# Nanobody design against a BolA family transcriptional regulator from Hyphomicrobiales

Target sequence: MSLQSRIETKLTAAFSPERLVVVNESHLHAGHHPDIDGTGETHMRVRIVSSAFIGMSRIARHRAINEILKSEIDAGLHALAIEPAVPGETTRW

Starting nanobody, numbered sequentially along the chain: EVQLVESGGGLVQPGGSLRLSCAASGFTLSSYTTAWYRQAPGKGRELVAGINVYGGTAYADSVKGRFTISRDNAKNTLYLQMNSLRPEDTAVYYCAAQRIAKTAASPSEKYWGQGTLVTVSS

Predicted structure:
Amino acid sequence: MSLQSRIETKLTAAFSPERLVVVNESHLHAGHHPDIDGTGETHMRVRIVSSAFIGMSRIARHRAINEILKSEIDAGLHALAIEPAVPGETTRW
Amino acid sequence: EVQLVESGGGLVQPGGSLRLSCAASGFTLSSYTTAWYRQAPGKGRELVAGINVYGGTAYADSVKGRFTISRDNAKNTLYLQMNSLRPEDTAVYYCAAQRIAKTAASPSEKYWGQGTLVTVSS
Repeated sequence: MSLQSRIETKLTAAFSPERLVVVNESHLHAGHHPDIDGTGETHMRVRIVSSAFIGMSRIARHRAINEILKSEIDAGLHALAIEPAVPGETTRW
Repeated sequence: EVQLVESGGGLVQPGGSLRLSCAASGFTLSSYTTAWYRQAPGKGRELVAGINVYGGTAYADSVKGRFTISRDNAKNTLYLQMNSLRPEDTAVYYCAAQRIAKTAASPSEKYWGQGTLVTVSS
């Protein structure tokens, strides 16, 4: 199972999001690290809309998502960008 | 058996008020993030107001200042006070409850009521 698919599965189970987009951005970081050639799944972006975030600060939303994805982060994901929203909040995406 | 039952809908004139109730049974409402959604004819379902387990709230921009969500834990009931009602508030209103997941091993639970109709018309 790809890292993208694992992230999608875990976030769907945890937050039942009404919108979830997981983007592999590794190709944008080729050459930033000796072990990164722009292929693979090293840099991921998560765009998620869920009622689970109602009443939560941005920090609390990020913390909740990081807790769900702890094993992926501990396994060496180089970067994880998180864009969490409550339904109806303005998003840039 | 888990159940959410909405009540308080009806016909009201513009500028009027209604109070919706959502009685929960089979679970403790205060342990869930709870919310009111609405769906107008020909439109998607949208969040109106929500309240989390810590009392934090969120409101749709279209209802801020007019609607107030509250929870009575002793009665296991969620409320929506709707003031200064407008024709565009006409919709079926749904109560929802969702458990917040803290870990990947603790998947969310989500329950819906059957809905109560609010019609705002002259």

All structures and binding effects described here were computed, and none was measured.

Mutant 1. With S108N/K110Q, the modelled interaction got weaker. In the binder's CDR3, N108 kept the serine's hydrogen bond to target S16 but lost its backbone bond to target A13, while Q110 gave up a faint contact with target S51. Binder Q98 and A104 also lost their contacts with target F15 and K10, respectively, suggesting a looser loop. The starting design remained the incumbent.

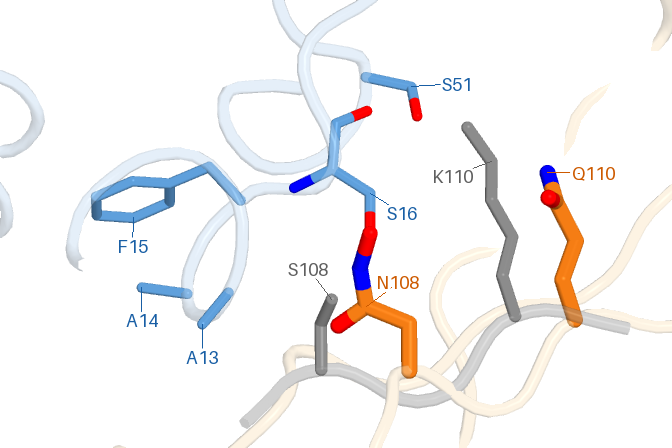
S108N/K110Q beside target A13 to S16 and S51, with old side chains gray, new ones orange and target residues blue. The close-ups each come from a single predicted structure, whose polar contacts are dashed; the discussion ignores those that don't recur across predictions.

Mutant 2. Q98Y/A101Y/P107E made the modelled interaction much weaker. Binder Q98 had hydrogen-bonded to target S51 and the F15 backbone, A101 had rested against target A14, and P107 had grazed target A13. The tyrosines may have been too bulky here, but the mutant could not be placed reliably enough to tell.

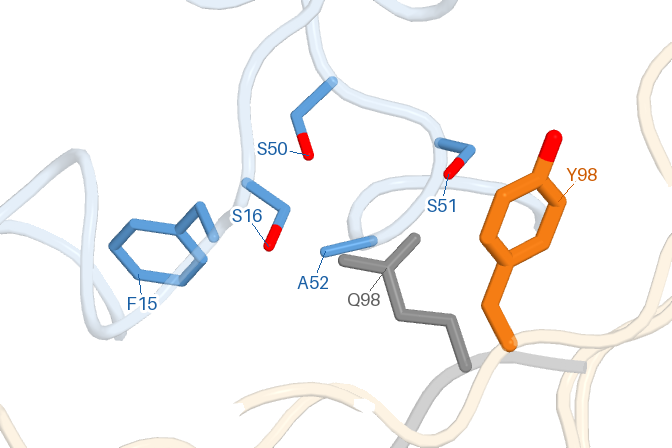
Q98Y with target F15, S16 and S50 to A52.

Mutant 3. I100F/K102F strengthened the modelled interaction and became the incumbent. The old CDR3 residues had only brushed target A52 and I68. In a shifted pose, binder F100 packed against target F15, S16, S51 and A52, and F102 against target A14, F15, A52, A64 and I68. Binder A101 and F102 gained backbone hydrogen bonds with target A14, while Q98 and S108 lost their bonds to the target backbone and A104 left target K10. Covering this largely nonpolar patch with aromatic rings probably outweighed those losses, though neither edit was tested alone.

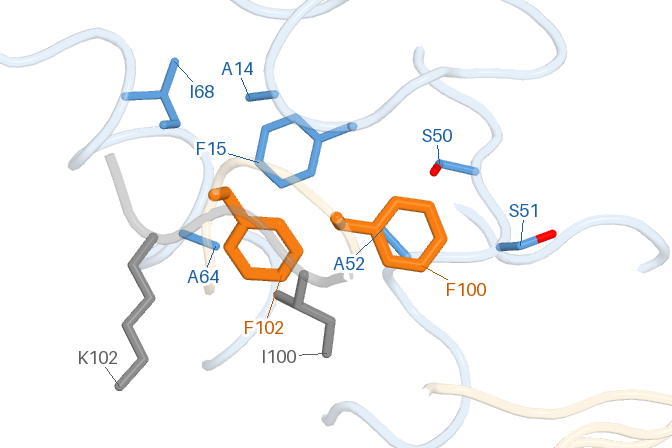
I100F/K102F with target A14, F15, S50 to A52, A64 and I68.

Mutant 4. Q98L/S108N left the modelled interaction about the same. Binder S108 had only skimmed target S16, whereas N108 hydrogen-bonded to it and to the backbone of target A13 and A14. Binder position 98 stayed marginal. Meanwhile, binder A101 and F102 lost their backbone bonds to target A14, so gains and losses may have cancelled. The incumbent stood.

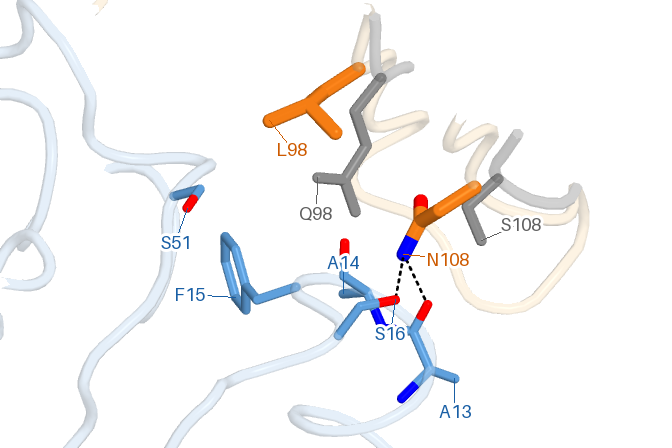
Q98L/S108N beside target A13 to S16 and S51.

Mutant 5. Under T57A/Q98H/F100L, the modelled interaction became far weaker, and no dependable pose emerged. Binder T57 and Q98 had made only light contacts, whereas F100 had lain across target F15, S16, S51 and A52. Losing that ring was a plausible cause, but its effect could not be separated from the other edits.

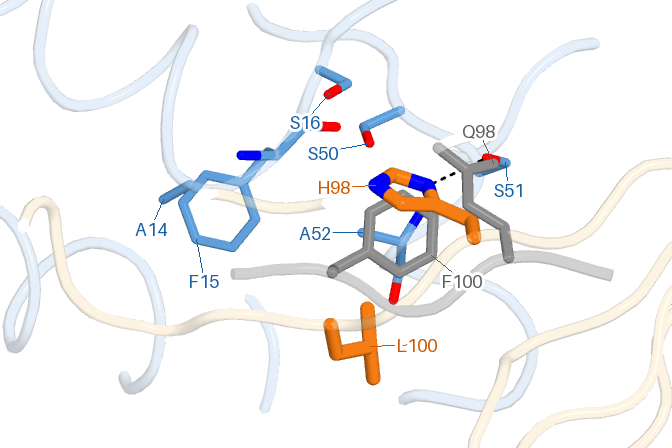
Q98H/F100L with target A14 to S16 and S50 to A52.

Mutant 6. T33Y/G50V/N52T sharply weakened the modelled interaction and left the pose uncertain. All three binder positions had met target I54: T33 in CDR1 packed against it, while in CDR2, G50 grazed it and N52 hydrogen-bonded to its backbone and that of target G55. Added bulk may have crowded this spot, and the shorter threonine may not have reached the backbone.

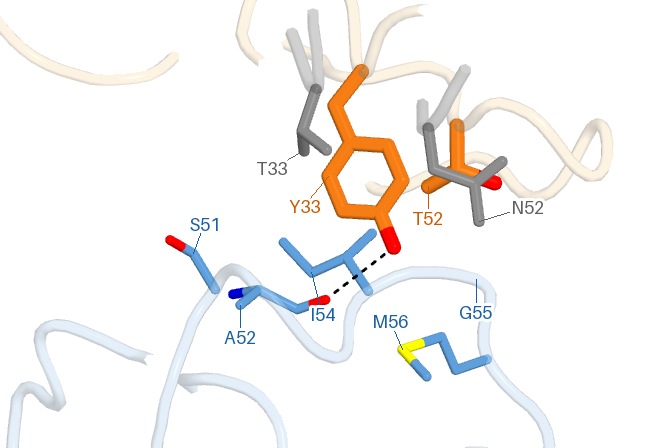
T33Y/N52T near target S51, A52 and I54 to M56.

Mutant 7. For N52Q/Q98I/S108R, the modelled interaction was much weaker, with no trustworthy placement. Binder Q98 and S108 had been peripheral, which pointed tentatively to N52 and its bonds to the backbone of target I54 and G55. Glutamine kept the amide, but its extra carbon could have spoiled the geometry.

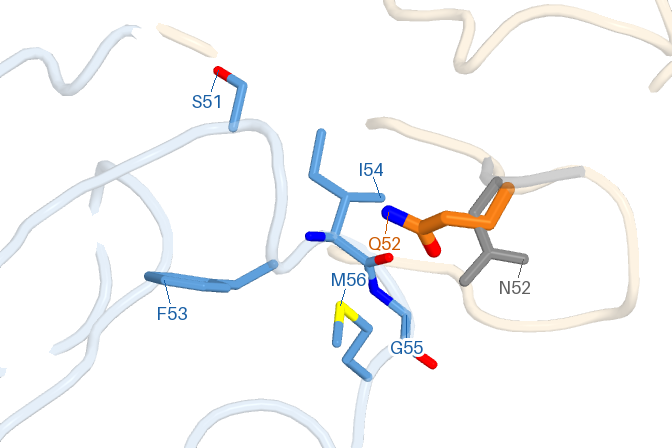
N52Q laid onto the incumbent's pose, with target S51 and F53 to M56.

Mutant 8. N52R/T57I/F102S gave a far weaker modelled interaction, and the complex was poorly defined. Besides changing binder T57, which had brushed target G55, it removed both the N52 amide and the F102 ring that had covered the patch around target F15 and I68. Either removal might have been enough.

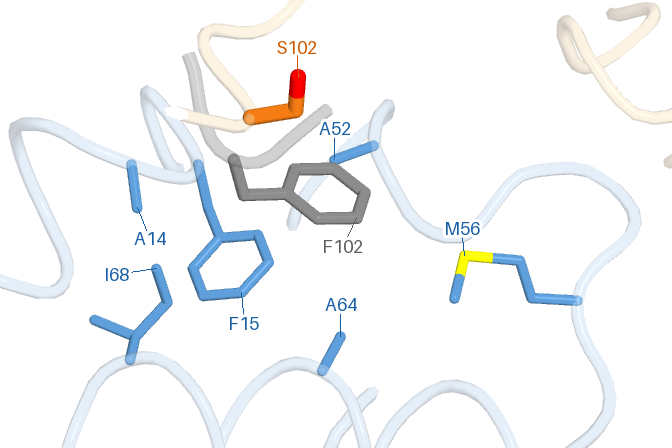
F102S laid onto the incumbent's pose, with target A14, F15, A52, M56, A64 and I68.

Mutant 9. With A58W/S106R/S108N, the modelled interaction grew stronger, and all three edits passed into the new incumbent. In CDR2, binder A58 had touched only target I54, whereas W58 also reached V86, G88 and E89 in another target loop. Binder N108 replaced a light touch with hydrogen bonds to target S16 and the A13 backbone, and position 106 had no lasting contact before or after. The broad indole ring offered a likely explanation, since S108N had appeared in mutants 1 and 4 without a net gain, but no mutant isolated it.

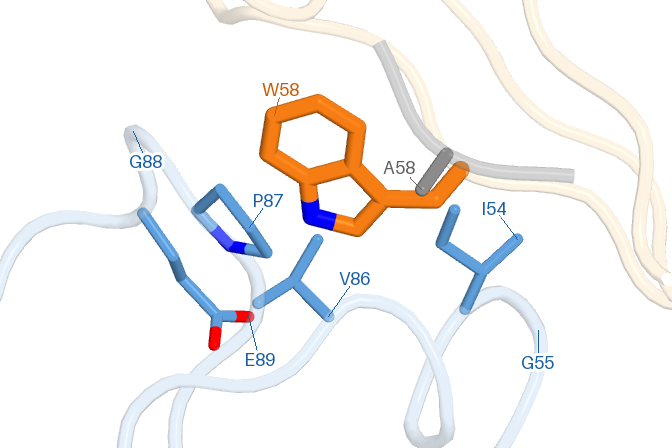
A58W with target I54, G55 and V86 to E89.

Mutant 10. T33M/A35V/G50F weakened the modelled interaction greatly. Each edit enlarged a small binder residue that had packed against or grazed target I54. No reliable structure resulted, but as in mutant 6, the larger side chains may have filled the space that this isoleucine needed.

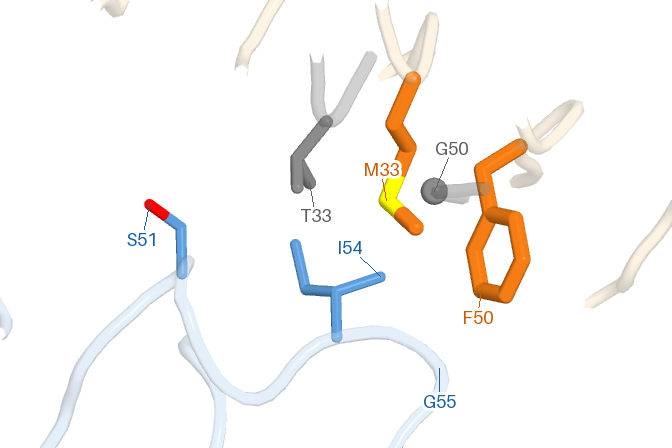
T33M/G50F beside target S51, I54 and G55.

Mutant 11. After G50A/N52P/T57L, the modelled interaction was far weaker. Binder A50 packed against target I54 and P52 against target I54 and G55, but the asparagine's hydrogen bonds were gone, and L57 lost the threonine's light touch on target G55. Binder W58 also came away from target I54 and E89, and F100 from target S51. New contacts from binder Q98 to target S51 and from F102 to target M56 apparently did not compensate. This suggested that packing at position 52 was a poor substitute for hydrogen bonding.

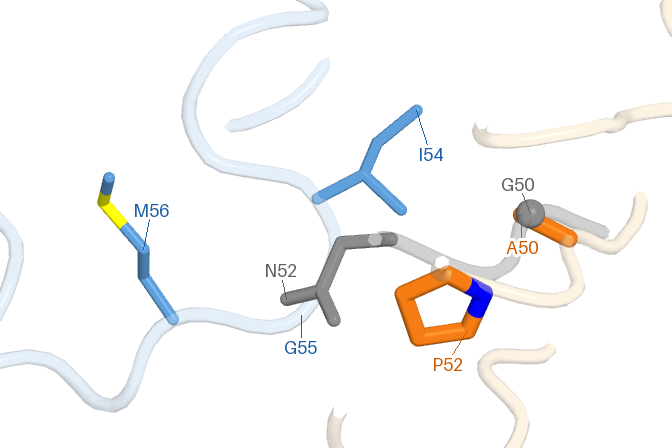
G50A/N52P with target I54, G55 and M56.

Mutant 12. G50I/W58L/F102H produced a much weaker modelled interaction and no settled pose. It put bulk beside target I54, removed the indole that had reached target V86, G88 and E89, and offered a more polar ring to the patch around target F15 and I68. Any of these could have contributed.

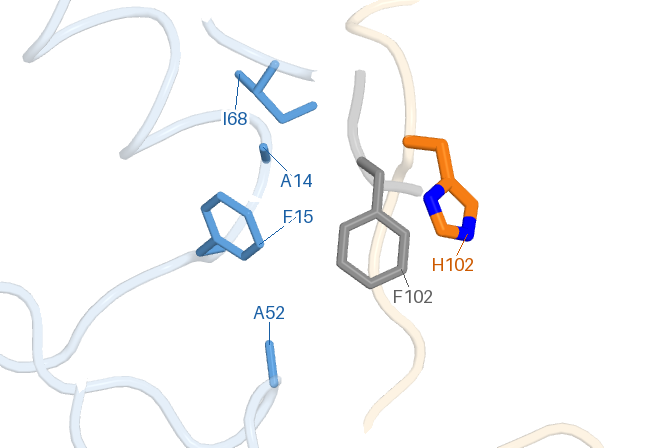
F102H laid onto the incumbent's pose, with target A14, F15, A52 and I68.

Mutant 13. With N52F/Q98K/F102R, the modelled interaction weakened severely, and the binder's position was unresolved. Phenylalanine could not supply the side-chain hydrogen bonds of binder N52, and lysine replaced a glutamine that had bonded to target S51. A charged arginine also seemed ill suited to target A14, F15, A52 and I68, where binder F102 had sat.

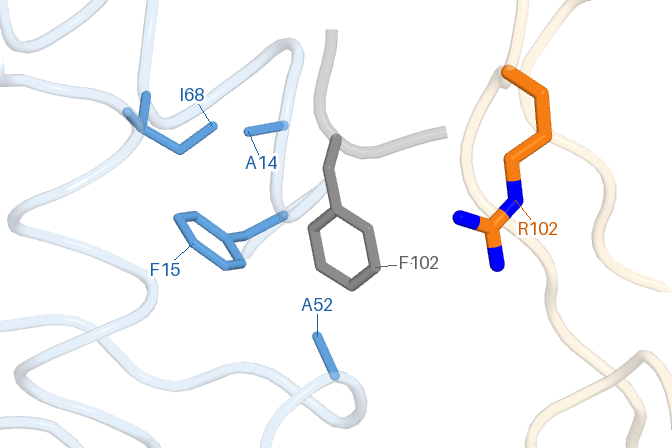
F102R laid onto the incumbent's pose, with target A14, F15, A52 and I68.

Mutant 14. F100S/T103I made the modelled interaction far weaker. Binder F100 had packed against target F15, S51 and A52, whereas S100 only skimmed target A14 and A52. Binder I103, at a position previously without stable contact, just reached target A52. Elsewhere, binder W58 lost target I54 while N52 gained packing against target G55. Together with mutant 5, this suggested that position 100 needed a broad nonpolar face.

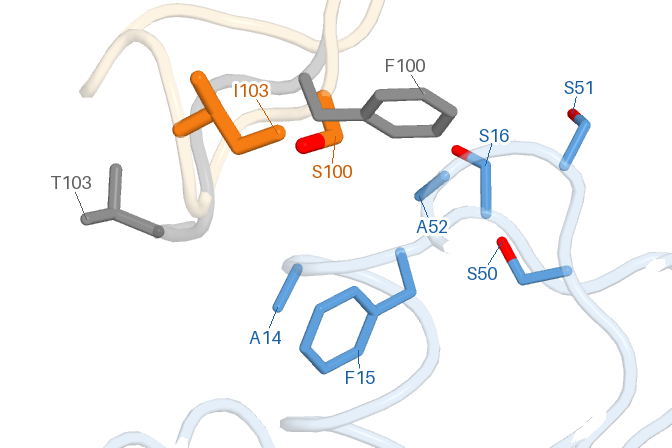
F100S/T103I with target A14 to S16 and S50 to A52.

Mutant 15. T57V/Q98L/P107V yielded a stronger modelled interaction and took over as the incumbent. The edited residues' own contacts did not explain why: V57 grazed target G55 as threonine had, L98 gave up a hydrogen bond to target S51, and position 107 still made no stable contact. The effect may have been indirect. Binder framework residue Y37 gained a hydrogen bond to target S51, W58 gained one to target E89, and N52 packed against target G55, although N108 lost its bond to target S16.

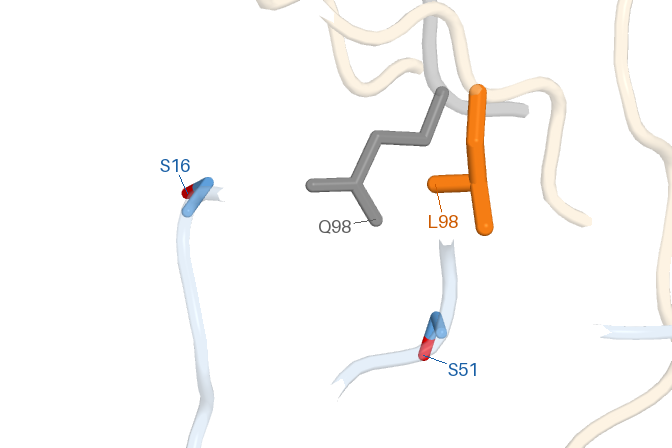
Q98L beside target S16 and S51.

Mutant 16. Under A35I/G56T/W58I, the modelled interaction got much weaker, with no credible pose. Binder A35 and G56 had lightly touched target I54 and G55, respectively, where branched side chains may not have fitted. Isoleucine at binder position 58 also lacked both the reach of tryptophan and a side-chain donor for target E89.

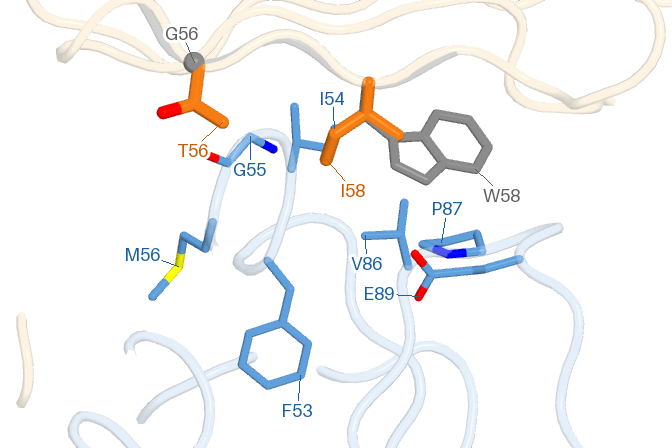
G56T/W58I laid onto the incumbent's pose, with target F53 to M56, V86, P87 and E89.

Mutant 17. V57T/W58S/F102I weakened the modelled interaction. Binder T57 still grazed target G55. Binder S58 kept target I54 and V86 and bonded to the G55 backbone, but lost target G88 and E89. Binder I102 held only target F15 and I68, whereas F102 had also covered target A14, A52, M56 and A64, and the backbone bonds from binder positions 101 and 102 to target A14 disappeared. New hydrogen bonds from binder D61 to target G88 and T90 may have softened the loss.

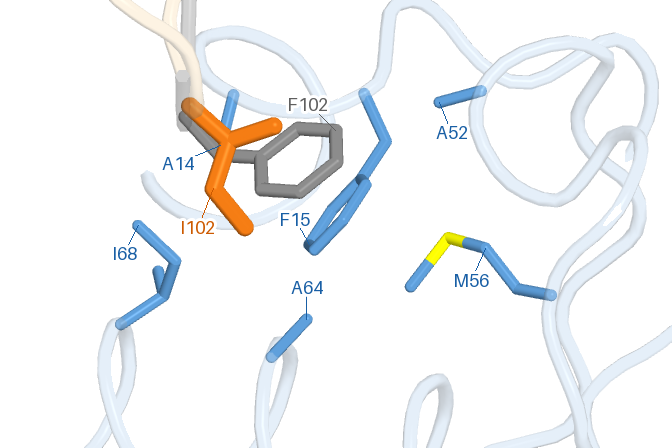
F102I with target A14, F15, A52, M56, A64 and I68.

The best design overall was mutant 15, which carried T57V/A58W/Q98L/I100F/K102F/S106R/P107V/S108N relative to the start. Its modelled interaction was far stronger than that of the starting nanobody, and its interface was predicted with confidence.

Final sequence: EVQLVESGGGLVQPGGSLRLSCAASGFTLSSYTTAWYRQAPGKGRELVAGINVYGGVWYADSVKGRFTISRDNAKNTLYLQMNSLRPEDTAVYYCAALRFAFTAARVNEKYWGQGTLVTVSS

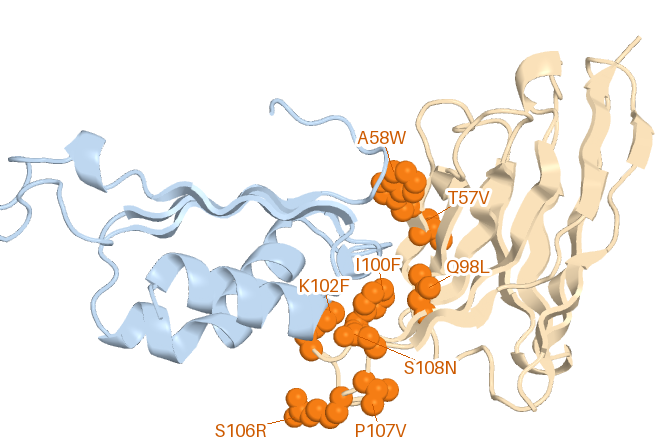
The whole final complex, with the target pale blue, the binder pale orange and side chains that differ from the start as orange spheres.

The predictions favored aromatic side chains at three binder positions: F100 against target F15, S51 and A52, F102 across the nonpolar patch of target A14, F15, A52, M56, A64 and I68, and W58 spanning target I54 and the V86 to E89 loop. They also favored hydrogen bonds to the target backbone, from binder N52 to target I54 and G55 and from the main chain of binder A101 and F102 to target A14. Binder Y37 and N108 added bonds to target S51 and A13, though N108 did not consistently accompany a gain. Binder V57, L98, R106 and V107 were carried along with little or no direct contact.

Around target I54, the predictions favored keeping binder T33, A35 and G50 small, alongside framework L47. They disfavored mutants that added bulk there, replaced N52, or exchanged the aromatics for smaller, aliphatic, polar or charged residues. Because every mutant combined several edits, these preferences for individual positions remained inferences.